Substitutions in a minibinder against a Dietzia timorensis Sel1 repeat protein

The target is a Sel1 repeat family protein from Dietzia timorensis.

Target sequence: MDHDTEDARRWLHLELAGADEIDYDPTMLQPENDPDGARRSANERAALGGDIAAMYRLALAADERLELIAAEEWWSRAARQHDVGALFNLGVCAFNVQDFEAAGRWWGEAAMRGDERAAHNLTVLDRATGVRGLELQIKKYPRGEGLG

Starting binder sequence: MTKEELIEEIVEEVIEEMKGKSKKERQKIAKLTNDRVKSLVEKYGLELEDMIYISIIQKEAIKEAE

Backbone model:
């Protein structure tokens, strides 16, 4: 059995990393659970002071609210502190807005630092955006002929 | 419904939903669509090429916005 071929056929890892490790509750920063914003403000102060877990909480909450720029900024701050999971998450955010070039750059950095999910995603992304991948899509779907 | 019919329906809905929207709004639509597609993988047996096709359609639609 060819493990590399089977791995390359699996879809991208697109779940944001880190929620389990920081015990993230997706409702914790919603207005009904933080009506005066005290919890958000405390996490913002901690994050600005370098607390990576606080950066994760703020980024995950922003992502859930589709505040995509804010989420990217918190992930970037964590990545500047050498957090490999944040590099992986930046790649996920870039892919979700179809910026394949940025996704590849972020996952390349994460993979160089040992992130196996990012290494897998690079293989899948390369297959998807290469000449062979486009040819397969054009053959399978009628609208693919117009996509280049 | 076949998976091919589902995929074309998703693509048509995405294109229509993105009409007239800004680049930022289209990016939000794309993220939500990607989440929806992930939830349908096992039910319809979606393959890598199916999901790539949807992603490329979304990429082109987002590029058309400024």
């Amino acid at each position: 059995m060819d493990h590399d071929t089977e791995d390359a056929r699996r879809w991208l890892h697109l779940e944001l990393a880190g929620a389990d490790e920081i015990d993230y509750d997706p409702t914790m920063l919603q207005p009904e659970n933080d009506p005066d914003g005290a919890r958000r403000s405390a996490n913002e102060r901690a994050a600005l002071g370098g607390d990576i877990a606080a950066m994760y909480r703020l980024a995950l909450a922003a992502d859930e609210r589709l505040e995509l720029i804010a989420a990217e900024e918190w992930w970037s701050r964590a990545a500047r502190q050498h957090d490999v999971g944040a590099l992986f998450n930046l790649g996920v955010c870039a892919f979700n807005v179809q910026d394949f070039e940025a996704a590849g750059r972020w996952w390349g950095e994460a993979a160089m630092r040992g992130d196996e999910r990012a290494a897998h995603n690079l293989t899948v992304l390369d297959r998807a955006t290469g000449v062979r991948g486009l040819e397969l899509q054009i053959k399978k779907y009628p609208r693919g002929e117009g996509l280049g | 419904m076949t998976k091919e019919e589902l995929i074309e329906e998703i693509v048509e809905e995405v294109i229509e939903e993105m009409k007239g929207k800004s680049k930022k709004e289209r990016q939000k639509i794309a993220k939500l669509t990607n989440d929806r597609v992930k939830s349908l993988v096992e039910k319809y047996g979606l393959e890598l090429e199916d999901m790539i096709y949807i992603s490329i359609i979304q990429k082109e639609a987002i590029k058309e916005a400024e």

All structures and binding effects here are computed, and would need to be confirmed by experiment.

Trial 1 puts serine in place of Asp50 and valine in place of Ile52, on the binder's third helix. Asp50 forms a salt bridge with target Lys140 and a hydrogen bond with Tyr141, while Ile52 rests against target Ala128 and Gln137. The variant ranks far lower than the start. No reliable pose emerges, but shortening both side chains may weaken charge pairing and packing together.

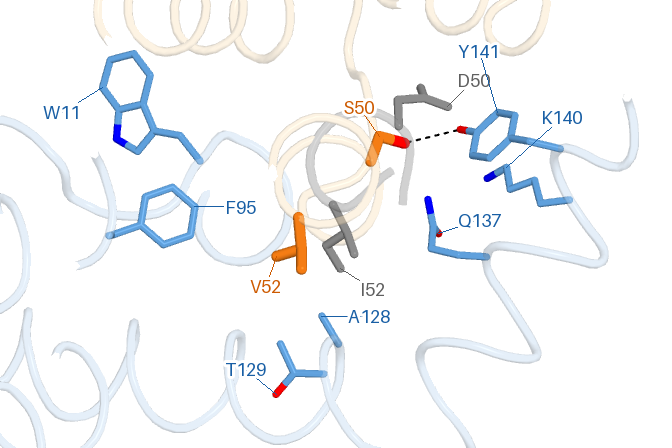
Serine for Asp50 and valine for Ile52, with old side chains gray, new ones orange, and target residues including Ala128, Gln137 and Lys140 blue. In every panel, a dashed line is a polar contact in that particular model; the discussion ignores those that don't recur across predictions.

Trial 2 tries valine in place of Leu48, which lies against target Trp11 and Val124, and isoleucine in place of Glu60, which grazes target Leu147. Predicted affinity decreases sharply. The binder's placement is uncertain, though valine may be too short to fill leucine's hydrophobic site.

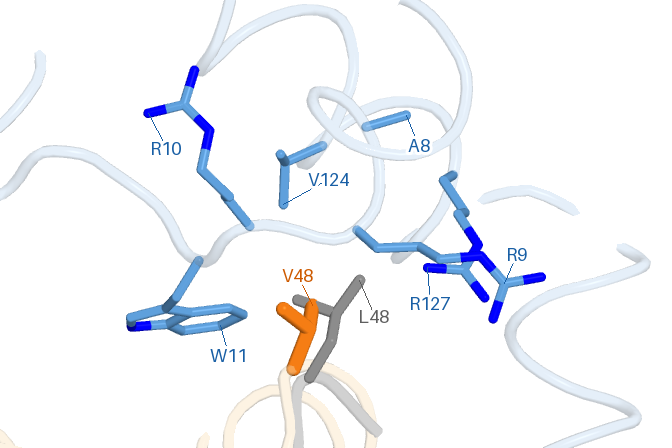
Valine for Leu48, laid onto the earlier pose, near target Trp11 and Val124.

Trial 3 moves to the second helix, with arginine in place of Asp35 and glutamine in place of Leu40. Neither original residue touches the target consistently. The pair comes out behind in the prediction, with no dependable pose, and the contacts do not explain why.

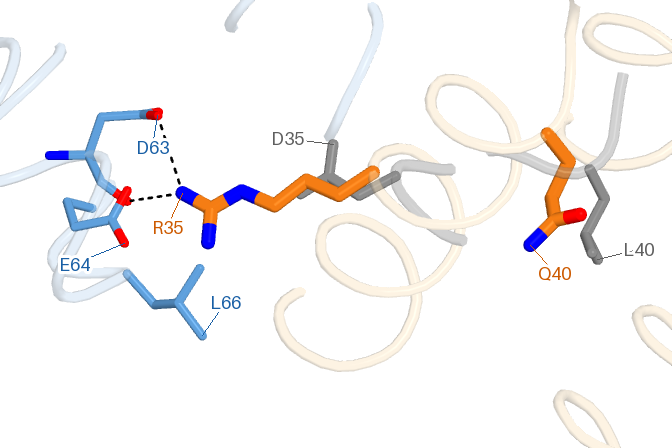
Arginine for Asp35 and glutamine for Leu40, with target Asp63, Glu64 and Leu66.

Trial 4 has tyrosine in place of Glu8 and glutamate in place of Lys31. Glu8, on the first helix, meets target Tyr141 and pairs with Arg143; Lys31 pairs with target Asp63 and lies along Leu66 and Asn96. By the model, this variant is less likely to bind. Its pose is unresolved, but an acid facing target Asp63 would plausibly turn attraction into repulsion.

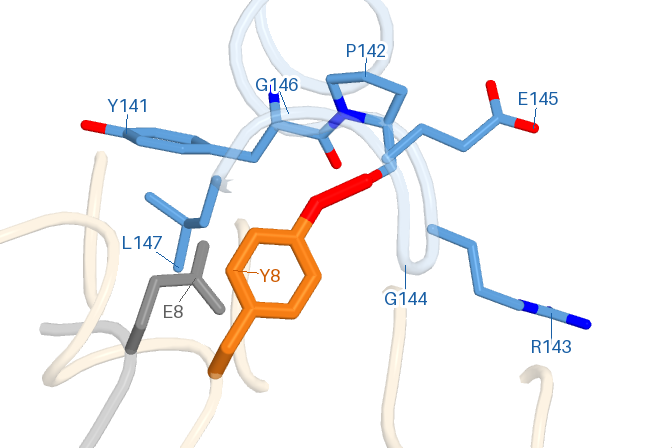
Tyrosine for Glu8, near target Tyr141 and Arg143.

Trial 5 puts aspartate in place of Glu8, the partner of target Tyr141 and Arg143, and serine in place of Ala30, which just reaches target Asn96 and Gln98. Predicted affinity increases greatly, and this design becomes the incumbent. Asp8 makes no steady contact, but Ser30 hydrogen bonds to the target's Asn96 backbone and to Gln98, and binder Lys31 gains a backbone-to-backbone hydrogen bond with that same asparagine. The small hydroxyl probably secures the second helix here, although neither substitution is tested alone.

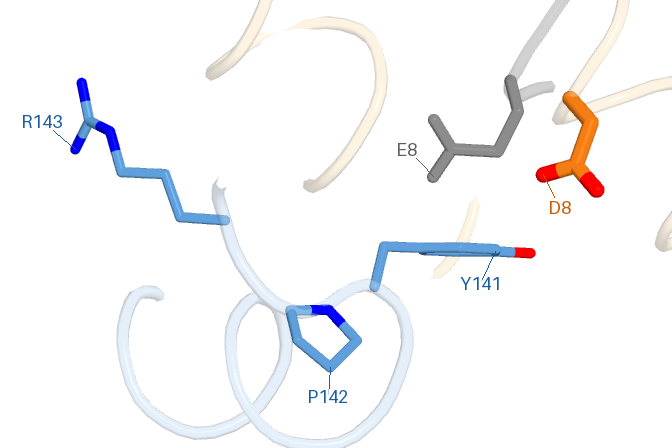
Aspartate for Glu8, with target Tyr141, Pro142 and Arg143.

Trial 6 introduces arginine in place of Glu49 and isoleucine in place of Tyr53. Glu49 forms a salt bridge with target Arg127 and touches Leu136, while Tyr53 leans on target Tyr141. The variant ranks far below the incumbent and cannot be placed with confidence. Both the reversed charge and the missing ring could contribute.

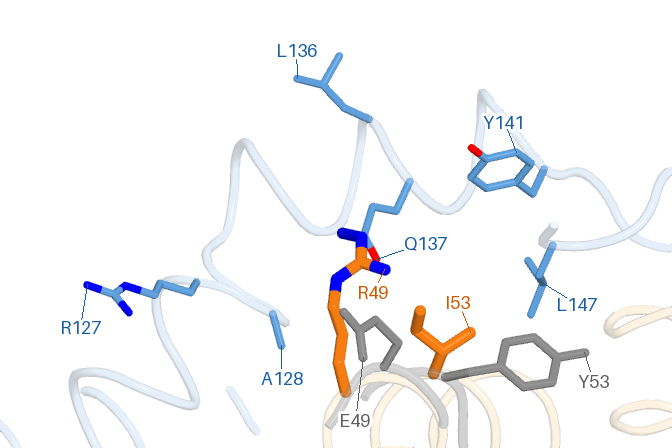
Arginine for Glu49 and isoleucine for Tyr53, with target Arg127, Leu136 and Tyr141.

Trial 7 uses glycine in place of Ser55, which brushes target Trp11, Phe95, Gln98 and Phe100, and methionine in place of Gln58, which rests on target Gln98. The design comes out ahead in the prediction and is the new incumbent. Met58 keeps the contact with target Gln98, and Gly55 only skims that residue and Phe100. The pose shifts: binder Asn34 gains a hydrogen bond to target Gln98, Leu48 reaches target Leu12, and Met51 meets target Phe95. Binder Lys38, Ile52 and Ile62 lose their packing against target Glu15, Ala128 and Gln98, respectively. Removing the serine side chain may let the helix settle against the aromatic patch, but methionine could share the credit.

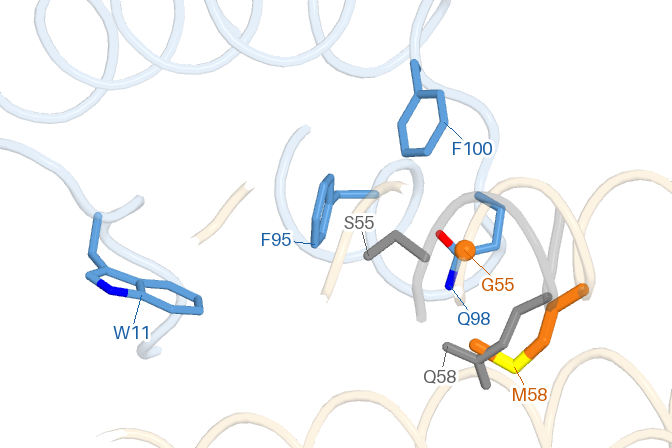
Glycine for Ser55 and methionine for Gln58, with target Trp11, Phe95, Gln98 and Phe100.

Trial 8 puts lysine in place of Leu48 and leucine in place of Tyr53. Leu48 now sits among target Trp11, Leu12, Val124 and Ala128; Tyr53 contacts target Gln137, Ile138 and Tyr141, hydrogen bonding to the last one's backbone. The pair is predicted to diminish binding greatly. In a shifted pose, Lys48 touches target Arg10, Trp11 and Val124, Leu53 retains only target Gln137, and Ile52 trades target Thr129 for Val124, Leu125 and Ala128. A charge in a greasy site and the loss of the ring's broad contact are both likely costs.

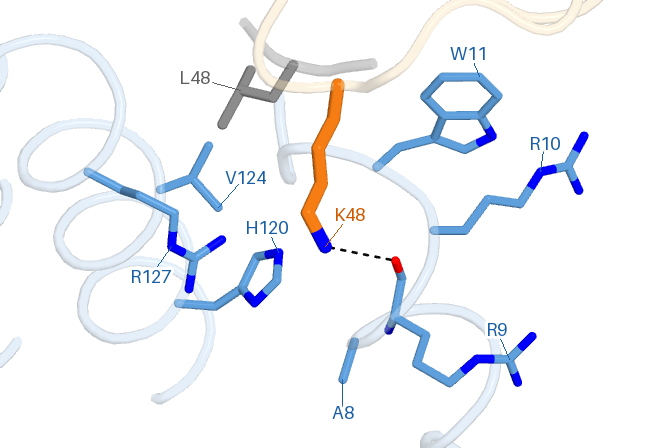
Lysine for Leu48, near target Arg10, Trp11 and Val124.

Trial 9 has phenylalanine in place of that same Tyr53, and arginine in place of Ile56, which sits against target Leu134 and Ile138. Predicted affinity is about unchanged, so the incumbent stays. Phe53 still meets target Gln137 and Tyr141, and Arg56 hydrogen bonds to target Gln137. Target Lys140 gains salt bridges with binder Glu47 and Asp50 but also comes near the like charge of binder Lys3. The ring at position 53 seems to matter more than its hydroxyl, unless the new polar contacts mask a loss.

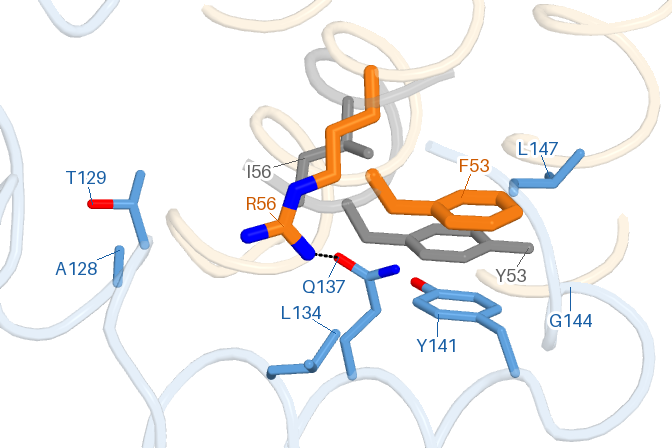
Phenylalanine for Tyr53 and arginine for Ile56, with target Leu134, Gln137 and Tyr141.

Trial 10 tests isoleucine in place of Glu4 and glutamine in place of Glu64, which lightly touch target Tyr141 and Leu147, respectively. The variant ranks about level with the incumbent and is set aside. Ile4 grazes target Lys140, which binder Lys3 again approaches, and Gln64 has no lasting contact. Both positions look peripheral.

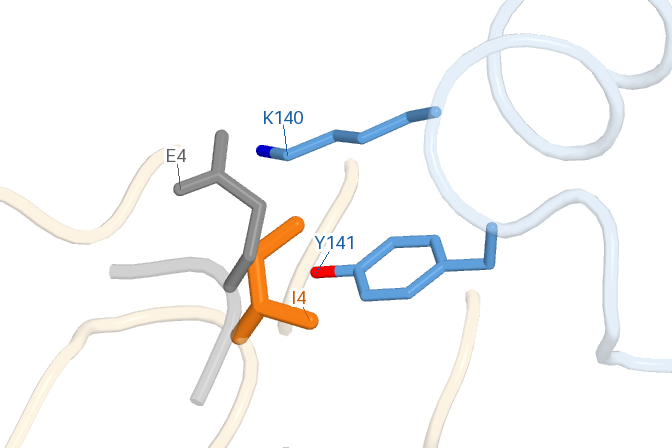
Isoleucine for Glu4, with target Lys140 and Tyr141.

Trial 11 combines isoleucine in place of Val11, which has no steady target contact, with arginine in place of Glu49, now only brushing target Arg10, Ala128 and Gln137. The model finds this design much less likely to bind. Ile11 stays off the interface, and Arg49 pairs with target Asp4, but the pose shifts and the hydrogen bonds from Lys31 to the target's Asn96 backbone and from Asn34 to target Gln98 disappear. The new salt bridge apparently cannot make up for the disturbed second helix.

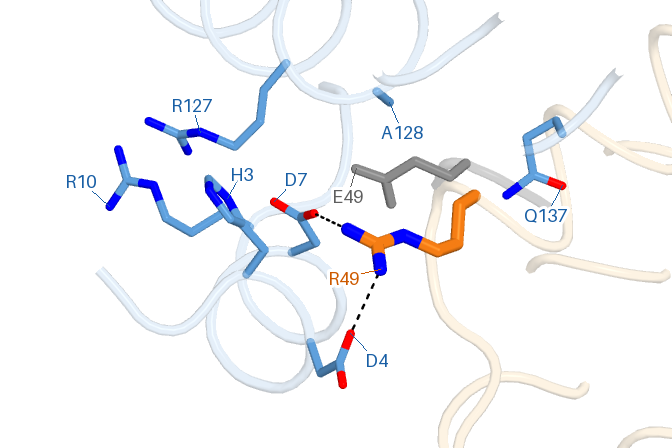
Arginine for Glu49, with target Asp4, Arg10 and Arg127.

Trial 12 puts glutamine in place of the lightly engaged Glu49, and alanine in place of Ile57, which skims target Leu147. It comes out far behind in the prediction. Gln49 lies against target Arg132 and makes a backbone hydrogen bond to it, Ala57 has no steady contact, and binder Lys59 leaves target Gln98. With target arginines nearby, the negative charge at position 49 may matter more than its sparse contacts suggest, though the alanine could also be responsible.

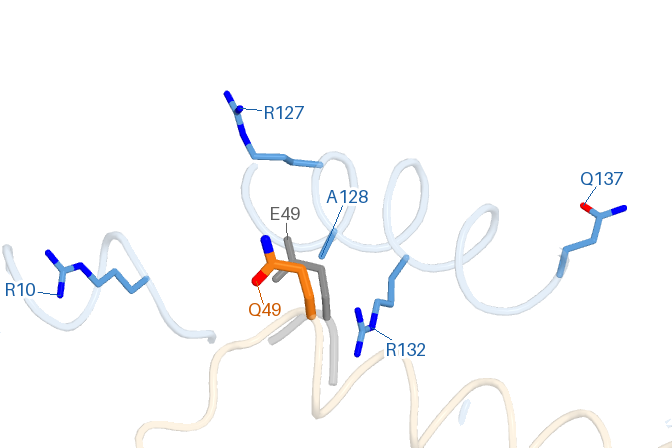
Glutamine for Glu49, with target Arg10, Arg127 and Arg132.

Trial 13 pairs arginine in place of Asp8, at the fringe of target Tyr141, with lysine in place of Leu48, in the hydrophobic site around target Trp11. Predicted affinity decreases steeply, and no trustworthy pose is found. Lys48, shared with trial 8, is the natural suspect, although it is never tested alone.

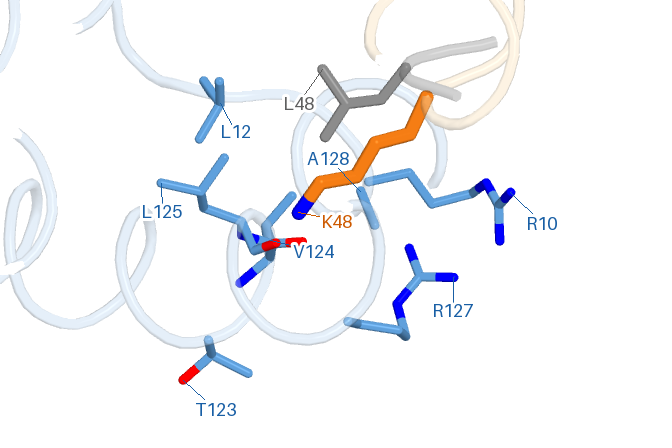
Lysine for Leu48, laid onto the earlier pose, near target Leu12, Val124 and Ala128.

Trial 14 brings isoleucine in place of Val41, which rests on target Trp11, and lysine in place of Glu47, a loop residue that grazes the same ring. The prediction hardly moves, and the incumbent remains. Both contacts persist, suggesting room for a slightly larger side chain at 41 and little preference for charge at 47.

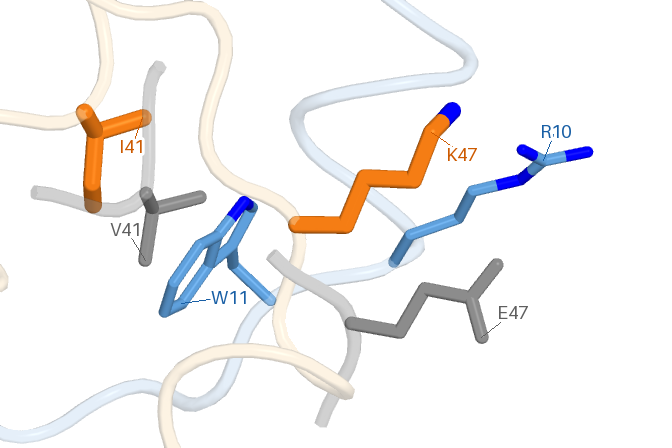
Isoleucine for Val41 and lysine for Glu47, with target Arg10 and Trp11.

Trial 15 has threonine in place of Gln27, which lies against target Val97, and glutamate in place of Leu32, which meets target Leu66. Together they are predicted to diminish binding severely. There is no secure pose to inspect, but threonine has less reach and a carboxylate is a poor partner for leucine.

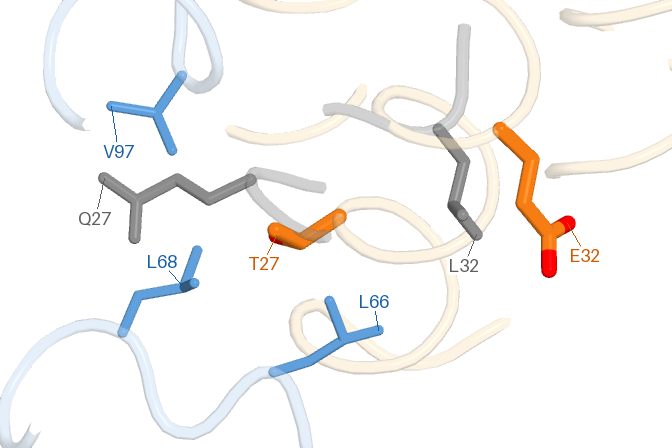
Threonine for Gln27 and glutamate for Leu32, with target Leu66, Leu68 and Val97.

Trial 16 puts arginine in place of Lys24, which contacts target Ile69, and again lysine in place of Glu47, beside target Trp11. By the model, the variant is about as likely to bind as the incumbent, which is retained. Arg24 preserves the contact, probably because either long side chain can supply it, and Lys47 only brushes target Asp7 and Trp11.

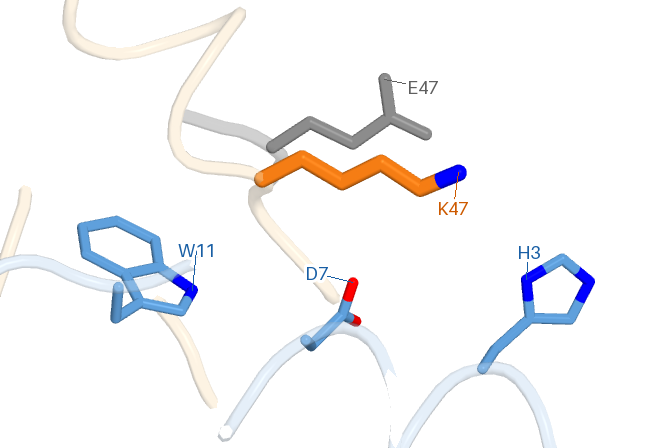
Lysine for Glu47, with target His3, Asp7 and Trp11.

Trial 17 tries tyrosine in place of Asp8 and aspartate in place of Glu47, which just reach target Tyr141 and Trp11, respectively. Predicted affinity holds roughly steady, and neither substitution is kept. Tyr8 settles on target Tyr141, which also gains a hydrogen bond with binder Asp50, and both Asp47 and Asp50 pair with target Lys140. The approach of binder Lys3 to that lysine may offset these gains, or contacts at this edge may simply be worth little.

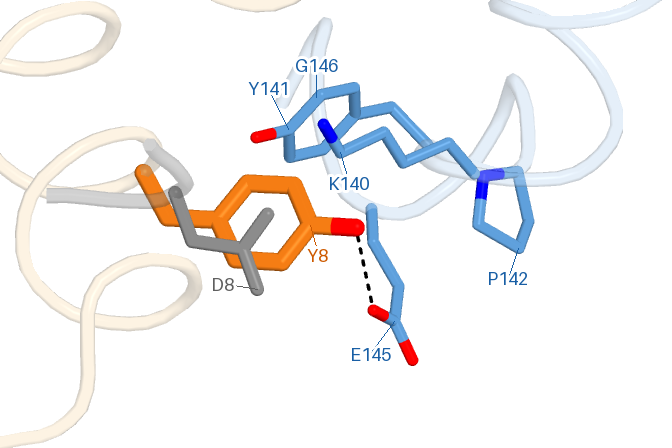
Tyrosine for Asp8, near target Lys140, Tyr141 and Pro142.

The best design overall is that of trial 7, which ranks far higher than the start. It carries aspartate in place of Glu8, serine in place of Ala30, glycine in place of Ser55 and methionine in place of Gln58, and its interface is predicted with confidence.

Final binder sequence: MTKEELIDEIVEEVIEEMKGKSKKERQKISKLTNDRVKSLVEKYGLELEDMIYIGIIMKEAIKEAE

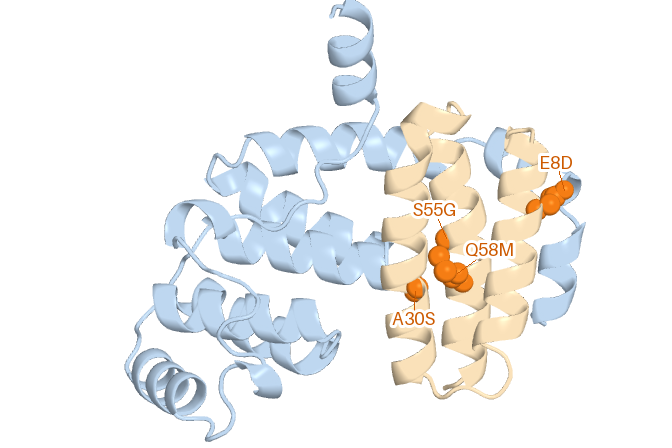
The final complex, with the target pale blue, the binder pale orange and the side chains that differ from the start as orange spheres.

The predictions favor a binder that grips this target with two helices, although the paired substitutions make each residue's role an inference. On the second helix, they favor a small hydroxyl at position 30 and an amide at 34 to hydrogen bond with target Asn96 and Gln98. Around these sit a positive residue at 31 facing target Asp63, a long side chain at 27 against target Val97, and a hydrophobic one at 32 against target Leu66.

On the third helix, they favor nonpolar Leu48, Met51 and Ile52 over the target patch formed by Trp11, Leu12, Phe95, Phe100 and Val124, and an aromatic ring at 53 against target Gln137 and Tyr141. Glutamate is preferred at 49, as is glycine at 55 together with methionine at 58. Binder positions 4, 24, 41, 47 and 64 tolerate the substitutions tried, and extra salt bridges to target Lys140 bring no net predicted gain. The changes to avoid, by the model, are a shorter or charged residue at 48, loss of the acid at 49, an aliphatic residue at 53, and an acid at 31 or 32.